# Editing a helical minibinder for a Pseudomonas recombinase family protein

The starting design is an 84-residue helical minibinder set against a recombinase family protein from Pseudomonas, or possibly one domain of it. All structures and binding outcomes here are computed rather than measured.

Target sequence: MRTLAYVSTNSLSTEIQRCEIAQLHNVEHWFADEALSESVSVLEQPGFMDALKFARRGDTLIVHSIQSLGKCSLELFDALKALRAKGANVISVQEGFDLSSPQAKAFLKTAGGLAQLKRIISGGQNSTAKRANH

Starting binder sequence: MIKLIKKLFDKVIKLVEKFIDPDISIGERKKIAREVIKIYEEFEKQEKEEKDEEAKKLLRQLIFMIRVNLSEMEEILEELEKKA

Modelled complex:
């Protein structure tokens, strides 16, 4: 079982994030990104993608805030789903979020359902997307 | 206390599951969203006054999760109103 951490520049510098995470956890591997643009998904960030590729079943990824993984429900769902597919847990320092909890699992399911409903209502990018009245 | 907080969160989850049903009316979705907002606001008030650190930490997690769900529900309602 390994403890990983991911930090990215936001309102709090990555150095402060590293210090606060290190006070609570013995991190074996650190991954980092510079905050680029608000429109860039974390799944397109090289530091996060390195963390995702490195992650394996039983690993825990520590973030300072869960918002480091996404600014909206869809981005957050995609990032958490990818980490869960690796069998990795996610813990946030600020919120105390823990992906392994029953509440977080229920939340992930509803976040996925809302994302799917949003795609149905918007017509989606695919021509086979369902119409709103089906 | 912890049991009651978790039970009320389970109610939020069930409400969001009803909201997700593609066949309900926009009026019904709005009613569900208002119920979720009411619970969210109660959790915020309780978290500020809560003295038990375990309960306070749990409330912070749940408040975050509900806020994310509500944001998406509100976006869905806005999209539906544009199409109405």
């Amino acid at each position: 079982m390994r403890t990983l951490a991911y930090v990215s520049t936001n309102s709090l510098s990555t150095e402060i994030q590293r210090c606060e995470i290190a006070q609570l956890h013995n991190v074996e591997h650190w991954f980092a990104d510079e905050a680029l643009s608000e429109s860039v998904s974390v799944l397109e960030q090289p530091g996060f993608m390195d963390a995702l590729k490195f992650a394996r079943r039983g690993d825990t990824l520590i973030v300072h805030s869960i918002q480091s993984l996404g600014k909206c429900s869809l981005e957050l769902f995609d990032a958490l789903k990818a980490l869960r597919a690796k069998g990795a847990n996610v813990i946030s320092v600020q919120e105390g979020f823990d992906l392994s909890s029953p509440q977080a699992k229920a939340f992930l399911k509803t976040a996925g359902g809302l994302a799917q409903l949003k795609r149905i209502i918007s017509g989606g990018q695919n021509s086979t997307a369902k119409r709103a009245n089906h | 206390m912890i049991k009651l907080i978790k039970k009320l969160f389970d109610k939020v989850i069930k409400l969001v599951e009803k909201f997700i049903d593609p066949d309900i009316s926009i009026g019904e979705r709005k009613k569900i969203a208002r119920e979720v907002i009411k619970i969210y606001e109660e959790f915020e008030k309780q978290e500020k006054e809560e003295k038990d650190e375990e309960a306070k930490k749990l409330l912070r997690q749940l408040i975050f999760m509900i806020r994310v769900n509500l944001s998406e529900m509100e976006e869905i309602l806005e999209e539906l109103e544009k199409k109405a």

The binder's first and third helices lie along a target helix running from Gln103 to Ile121. Its third helix also reaches the target's Glu95–Phe97 loop and the region around Ser73. Each round edits the parent, meaning the best design so far.

## Round 1: I20K/Q61R/F64V

True or false: the I20K/Q61R/F64V variant and the parent bind about equally?

Prediction: False; the variant binds far worse. In the first helix, Lys20 loses isoleucine's contacts with target Thr110 and Leu114. In the third, Arg61 gives up a hydrogen bond to the target's Gly96 backbone, and the smaller Val64 no longer reaches target Leu76. Any of these losses could contribute, and the parent stays.

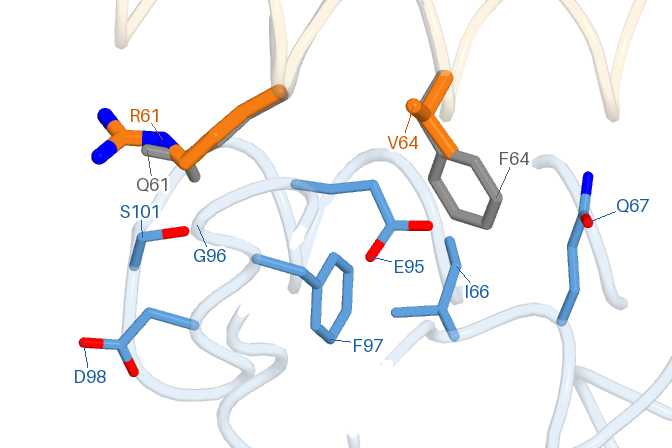
Q61R and F64V near target Ile66, Glu95, Gly96 and Phe97, with old side chains gray, new ones orange and target residues blue. These views use one predicted model apiece and draw its polar contacts as dashes; some don't hold up in repeat predictions, and the text doesn't count them.

## Round 2: F9H/M73K

Is F9H/M73K likely to hurt the interaction?

Prediction: Yes, severely, so the parent is kept. Binder Phe9 rests on target Gln103, and binder Met73 on target Leu114. The variant cannot be placed reliably, so its contacts are unknown. Making two hydrophobic positions polar may disturb the interface or the binder's own fold.

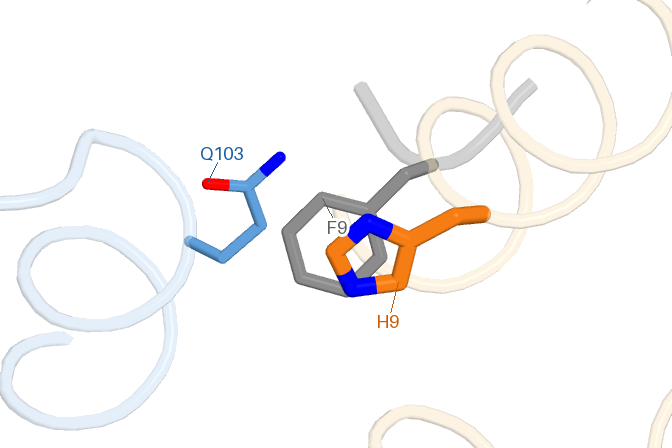
F9H beside target Gln103.

## Round 3: R60E/M65R

Is R60E/M65R a gain, a loss or neutral for binding?

Prediction: A large loss, and the edits are dropped. Binder Arg60 only grazes target Glu95, whereas Met65 nestles among target Phe97, Gln103, Ala104 and Phe107. No dependable binding arrangement emerges for the variant. A charge in that largely nonpolar pocket is the likelier problem.

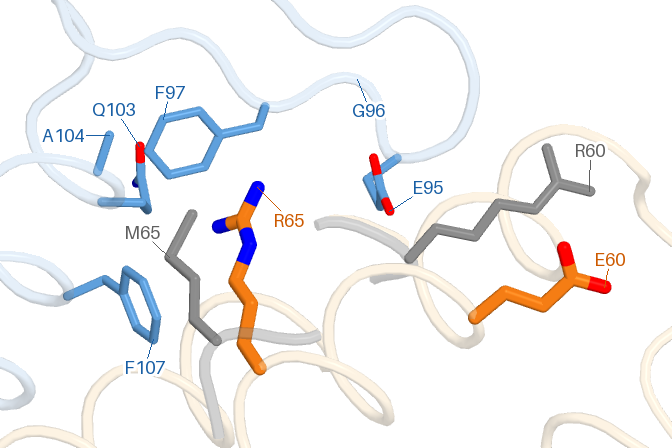
M65R and R60E with target Glu95, Phe97, Ala104 and Phe107.

## Round 4: M65S/V68I

How does M65S/V68I affect binding?

Prediction: Unfavourably; binding suffers and the parent stands. Of methionine's partners, the short Ser65 retains only target Phe107. Binder Ile68 touches target Ser73 and Phe107 just as valine does, so the emptied pocket is the more evident cost.

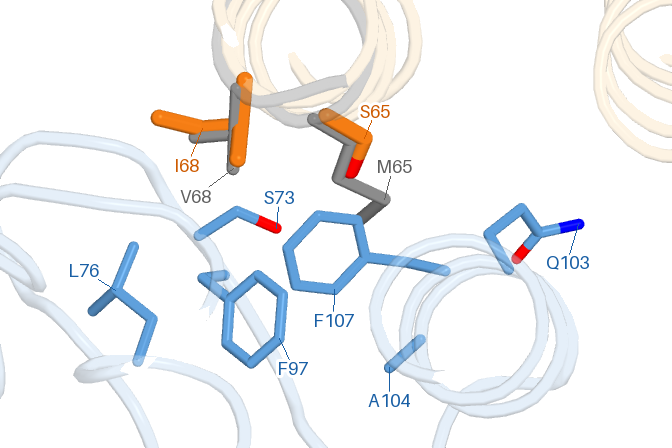
M65S and V68I with target Ser73, Phe97, Ala104 and Phe107.

## Round 5: P22L/Q61S/E72V

Might P22L/Q61S/E72V bind more poorly?

Prediction: No; it should bind better, and it becomes the parent. Binder Val72 exchanges glutamate's Ser73 contact and Lys118 salt bridge for nonpolar packing on target Leu74, while keeping Leu114. Ser61 forms a backbone-to-backbone hydrogen bond with target Glu95, replacing glutamine's bond to Gly96. Leu22, in a binder loop, scarcely meets the target. Closer backbone approach and hydrophobic packing may both help.

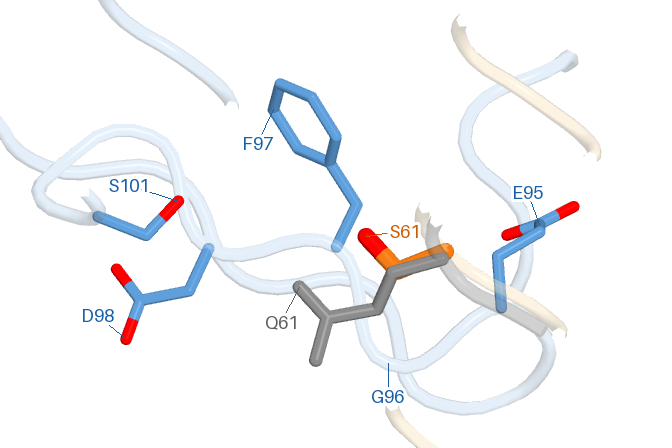
Q61S beside target Glu95, Gly96 and Phe97.

## Round 6: K57Y/F64M

Would K57Y/F64M raise or lower binding?

Prediction: Neither, most likely, and the parent is unchanged. Binder Tyr57 keeps lysine's contact with target Gly96 and adds a hydrogen bond to the Val93 backbone. Met64 holds on to target Ile66 but trades Leu76 for Glu95 and Phe97. The new contacts bring no evident advantage.

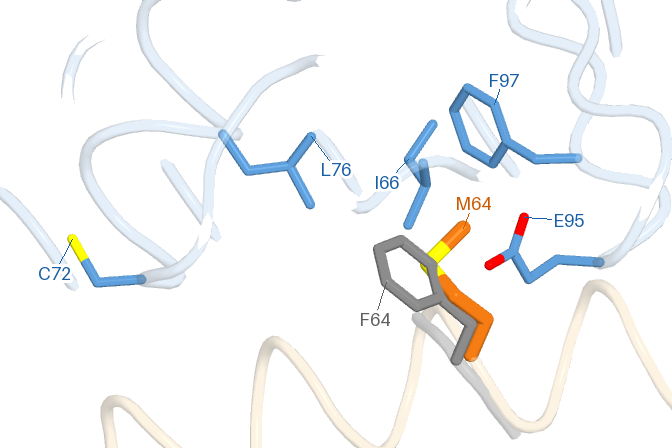
F64M among target Ile66, Leu76, Glu95 and Phe97.

## Round 7: F9S/K57L/M65W

True or false: F9S/K57L/M65W and the parent bind about equally?

Prediction: False; the variant binds worse and is set aside. Binder Trp65 reaches further than methionine, adding target Leu80, Leu99 and Leu108, but Ser61 loses its backbone bond. Ser9 shifts from target Gln103 to Phe107, and Leu57 loosens from Gly96. The bulky ring may reseat the binder, though the smaller residues could also cost something.

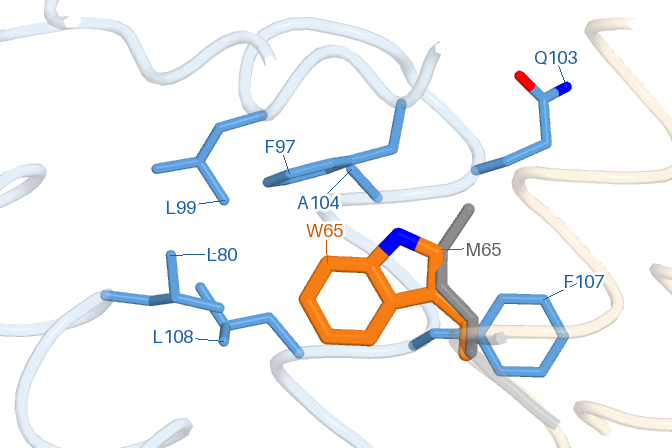
M65W among target Leu80, Phe97, Leu99, Phe107 and Leu108.

## Round 8: M65F/S71A

Is M65F/S71A likely to hurt the interaction?

Prediction: Yes, probably, so neither edit is kept. Binder Phe65 meets the same target residues as methionine, yet Ser61's backbone bond again disappears. Ala71 cannot make serine's hydrogen bond to the target's Cys72 backbone. The pocket may prefer a flexible chain to a rigid ring, although the two edits are not separated.

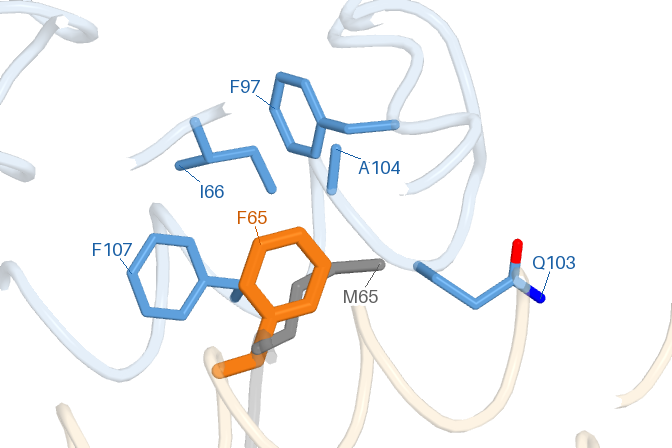
M65F with target Phe97, Gln103, Ala104 and Phe107.

## Round 9: Q46L/K83Q

Is Q46L/K83Q a gain, a loss or neutral?

Prediction: Neutral, and the parent stays. Position 46, in the binder's second helix, has no lasting target contact either way. Binder Gln83 loses lysine's contact with target Gln125 but preserves the hydrogen bond to the Ile121 backbone, suggesting that charge is dispensable here.

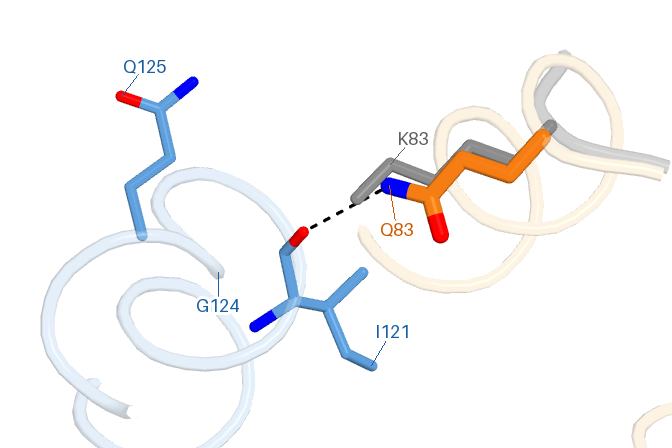
K83Q near target Ile121 and Gln125.

## Round 10: E49K/V68A

How does E49K/V68A affect binding?

Prediction: Favourably; binding improves, and both edits are carried forward. Like valine, binder Ala68 touches target Phe107, but it leaves Cys72 for Ser73, forming a backbone-to-backbone hydrogen bond. Binder Asn69 also bonds to that serine, and Glu79 gains a salt bridge to target Lys118. The smaller side chain plausibly lets the helix settle closer. Position 49 stays off the interface, though its charge reversal could matter indirectly.

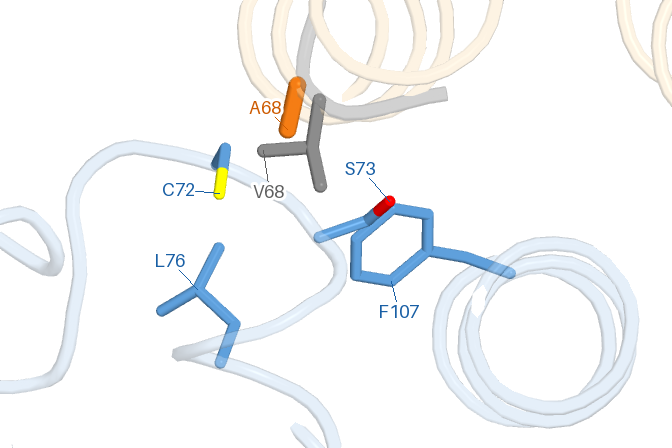
V68A with target Cys72, Ser73 and Phe107.

## Round 11: I20Y/S71V

Might I20Y/S71V bind more poorly?

Prediction: No; binding should be similar, and the parent remains. Binder Tyr20 retains isoleucine's contacts with target Thr110, Gly113 and Leu114 and adds Leu117. Val71 rests on target Cys72, which serine now only brushes. Both sites seem to accept extra bulk without rewarding it.

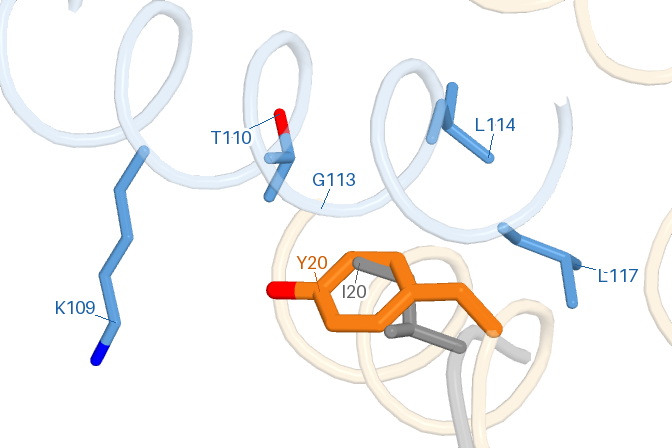
I20Y along target Thr110, Gly113, Leu114 and Leu117.

## Round 12: F64M/S71D

Would F64M/S71D raise or lower binding?

Prediction: Probably neither, so the parent is retained. Binder Met64 again swaps target Leu76 for Phe97. Asp71 gains a hydrogen bond to target Ser73, while binder Ala68 and Asn69 lose theirs. These exchanges may simply cancel.

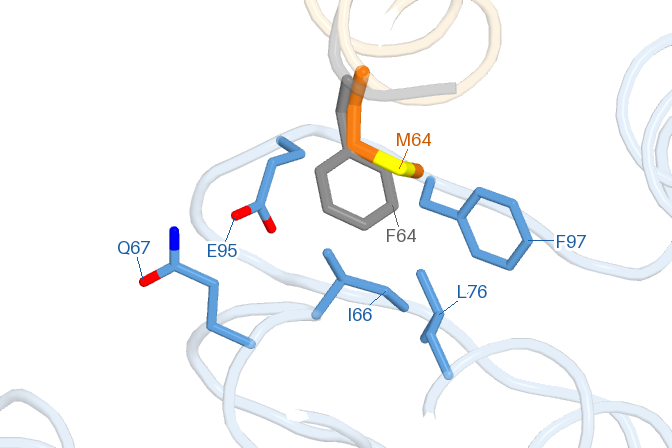
F64M with target Ile66, Leu76, Glu95 and Phe97.

## Round 13: F64M/N69L

True or false: F64M/N69L and the parent bind about equally?

Prediction: False; the variant binds better and takes over as parent. Binder Leu69 gives up asparagine's hydrogen bonds to target Ser73 and Thr110 and packs against Phe107, Thr110, Ala111 and Leu114. Binder Ala68 and Val72 now reach target Phe77. Met64 repeats the contacts it makes in two neutral rounds, so leucine's fit to this nonpolar patch is the likelier cause.

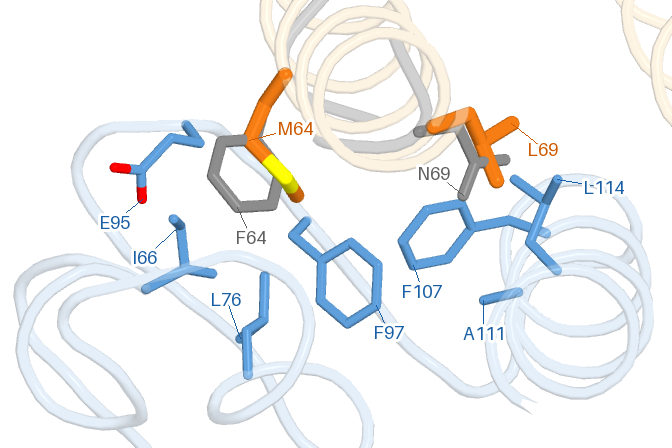
N69L and F64M with target Ile66, Phe97, Phe107, Ala111 and Leu114.

## Round 14: V16I/S61Q/A68W

Is V16I/S61Q/A68W likely to hurt the interaction?

Prediction: Yes, greatly, and the parent stands. Binder Ile16 keeps valine's partners, target Thr110 and Leu114. Gln61 bonds to the target's Gly96 backbone instead of Glu95. Trp68 spreads across target Gly70 to Ser73, losing alanine's hydrogen bond and its contact with Phe77. Larger residues at 61 and 68 may prop the third helix away.

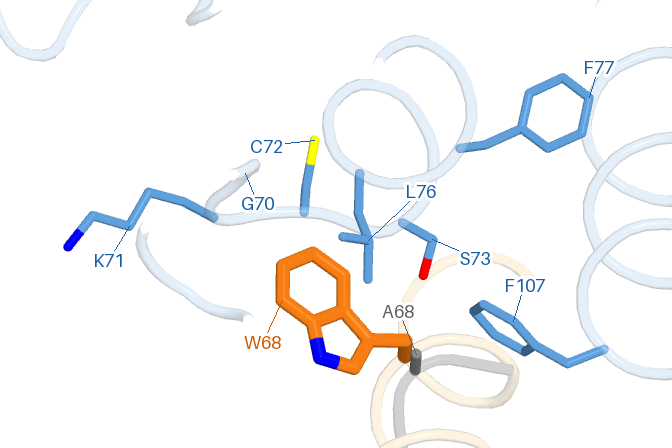
A68W with target Gly70 to Ser73, Phe77 and Phe107.

## Round 15: F19E/S61K

Is F19E/S61K a gain, a loss or neutral?

Prediction: A large loss, so both edits are discarded. Binder Glu19 puts a charge against target Leu114 and loses phenylalanine's contact with Leu117. Lys61 lies along the target's Glu95–Phe97 loop without serine's backbone bond. Either change could be responsible.

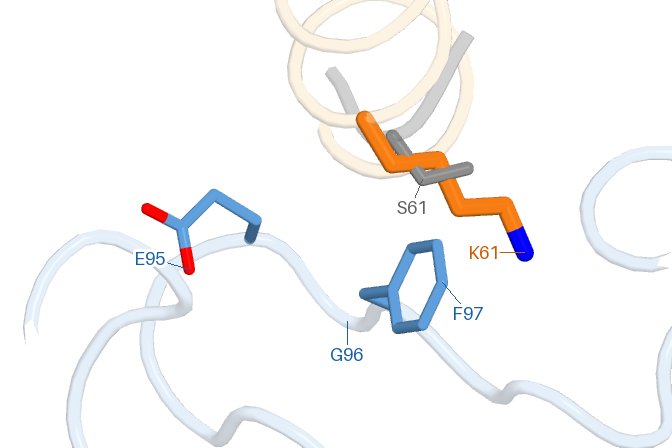
S61K beside target Glu95, Gly96 and Phe97.

## Round 16: R60A/L69N

How does R60A/L69N affect binding?

Prediction: Unfavourably, and the parent is kept. Binder Asn69 regains its hydrogen bond to target Thr110 but loses Ala111, while Ala68 and Val72 part from target Phe77. Ala60 retains little of arginine's contact with target Glu95. The reversal supports the inference that position 69 prefers a hydrophobic side chain.

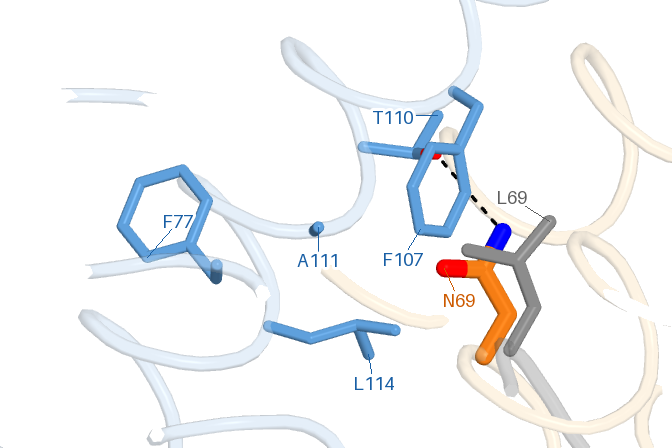
L69N with target Phe77, Phe107, Thr110, Ala111 and Leu114.

## Round 17: R29A/A68S

Might R29A/A68S bind more poorly?

Prediction: No; binding should be comparable, and the parent stays. Binder position 29 only skims the target as either residue. Ser68 loses alanine's contact with target Phe107 but keeps Phe77 and the hydrogen bond to Ser73. Small size appears to matter more here than polarity.

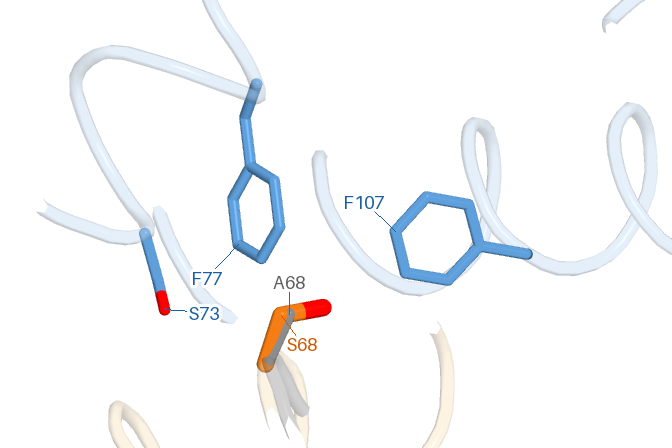
A68S with target Ser73, Phe77 and Phe107.

## Round 18: V16E/R60E

Would V16E/R60E raise or lower binding?

Prediction: Most likely neither, so the edits are not adopted. Binder Glu16 keeps target Thr110 but loses Leu114, and Glu60 has only faint contact with target Glu95. Both positions seem tolerant, which points further toward M65R as the trouble in round 3.

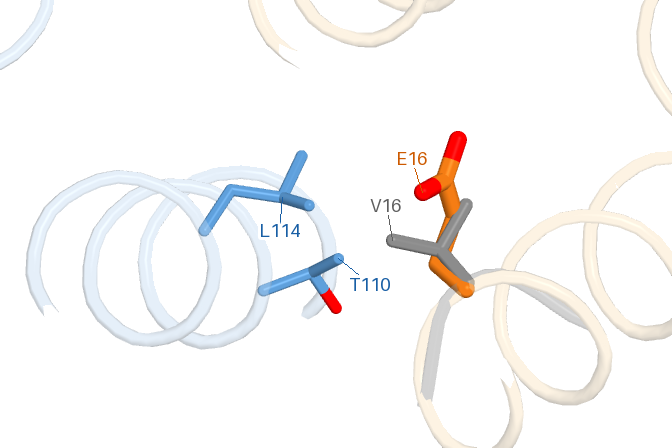
V16E beside target Thr110 and Leu114.

## Round 19: L22P/L69F

True or false: L22P/L69F and the parent bind about equally?

Prediction: True, and the parent is unchanged. Binder Phe69 covers target Phe107, Thr110 and Ala111, while Ile76 picks up the Leu114 contact it drops. Pro22 loses only a marginal touch on target Leu117, suggesting that P22L contributes little in round 5.

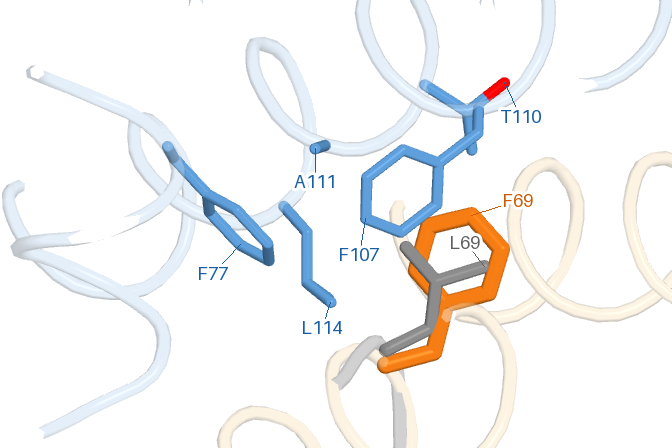
L69F with target Phe107, Thr110, Ala111 and Leu114.

## The best design and what the target wants

The best design comes from round 13 and carries P22L/E49K/Q61S/F64M/V68A/N69L/E72V. It is predicted to bind far better than the starting design, with a confidently modelled interface.

Final binder sequence: MIKLIKKLFDKVIKLVEKFIDLDISIGERKKIAREVIKIYEEFEKQEKKEKDEEAKKLLRSLIMMIRALLSVMEEILEELEKKA

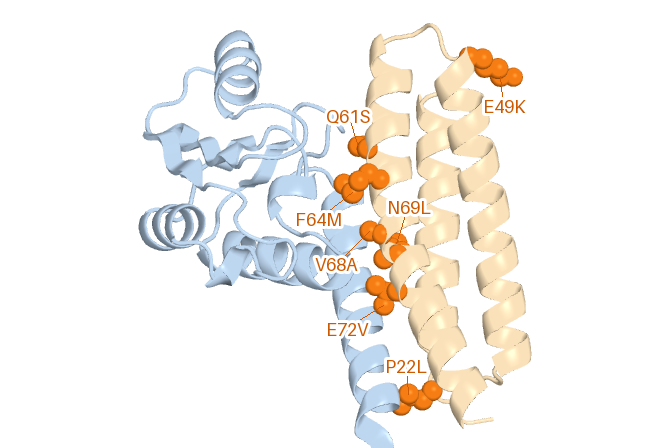
The final complex, with the target pale blue, the binder pale orange and side chains that differ from the start as orange spheres.

The predictions favor a hydrophobic face on the binder's third helix: methionine at 65 against target Phe97, Ala104 and Phe107; leucine or phenylalanine at 69 over target Phe107 and Ala111; and valine at 72 against target Leu74, Phe77 and Leu114. Position 64 accepts methionine or phenylalanine. Small residues suit the close approaches, with serine at 61 beside target Glu95 and alanine or serine at 68 beside target Ser73. In the first helix, large hydrophobic or aromatic residues at 19 and 20 cover target Leu114 and its neighbors.

The predictions disfavor long side chains at 61, bulk at 68, any tested replacement of Met65, loss of Phe9, and charges at 19, 20 or 73. These preferences are inferred from combined edits, but together they suggest that close, nonpolar fit matters more than additional contacts.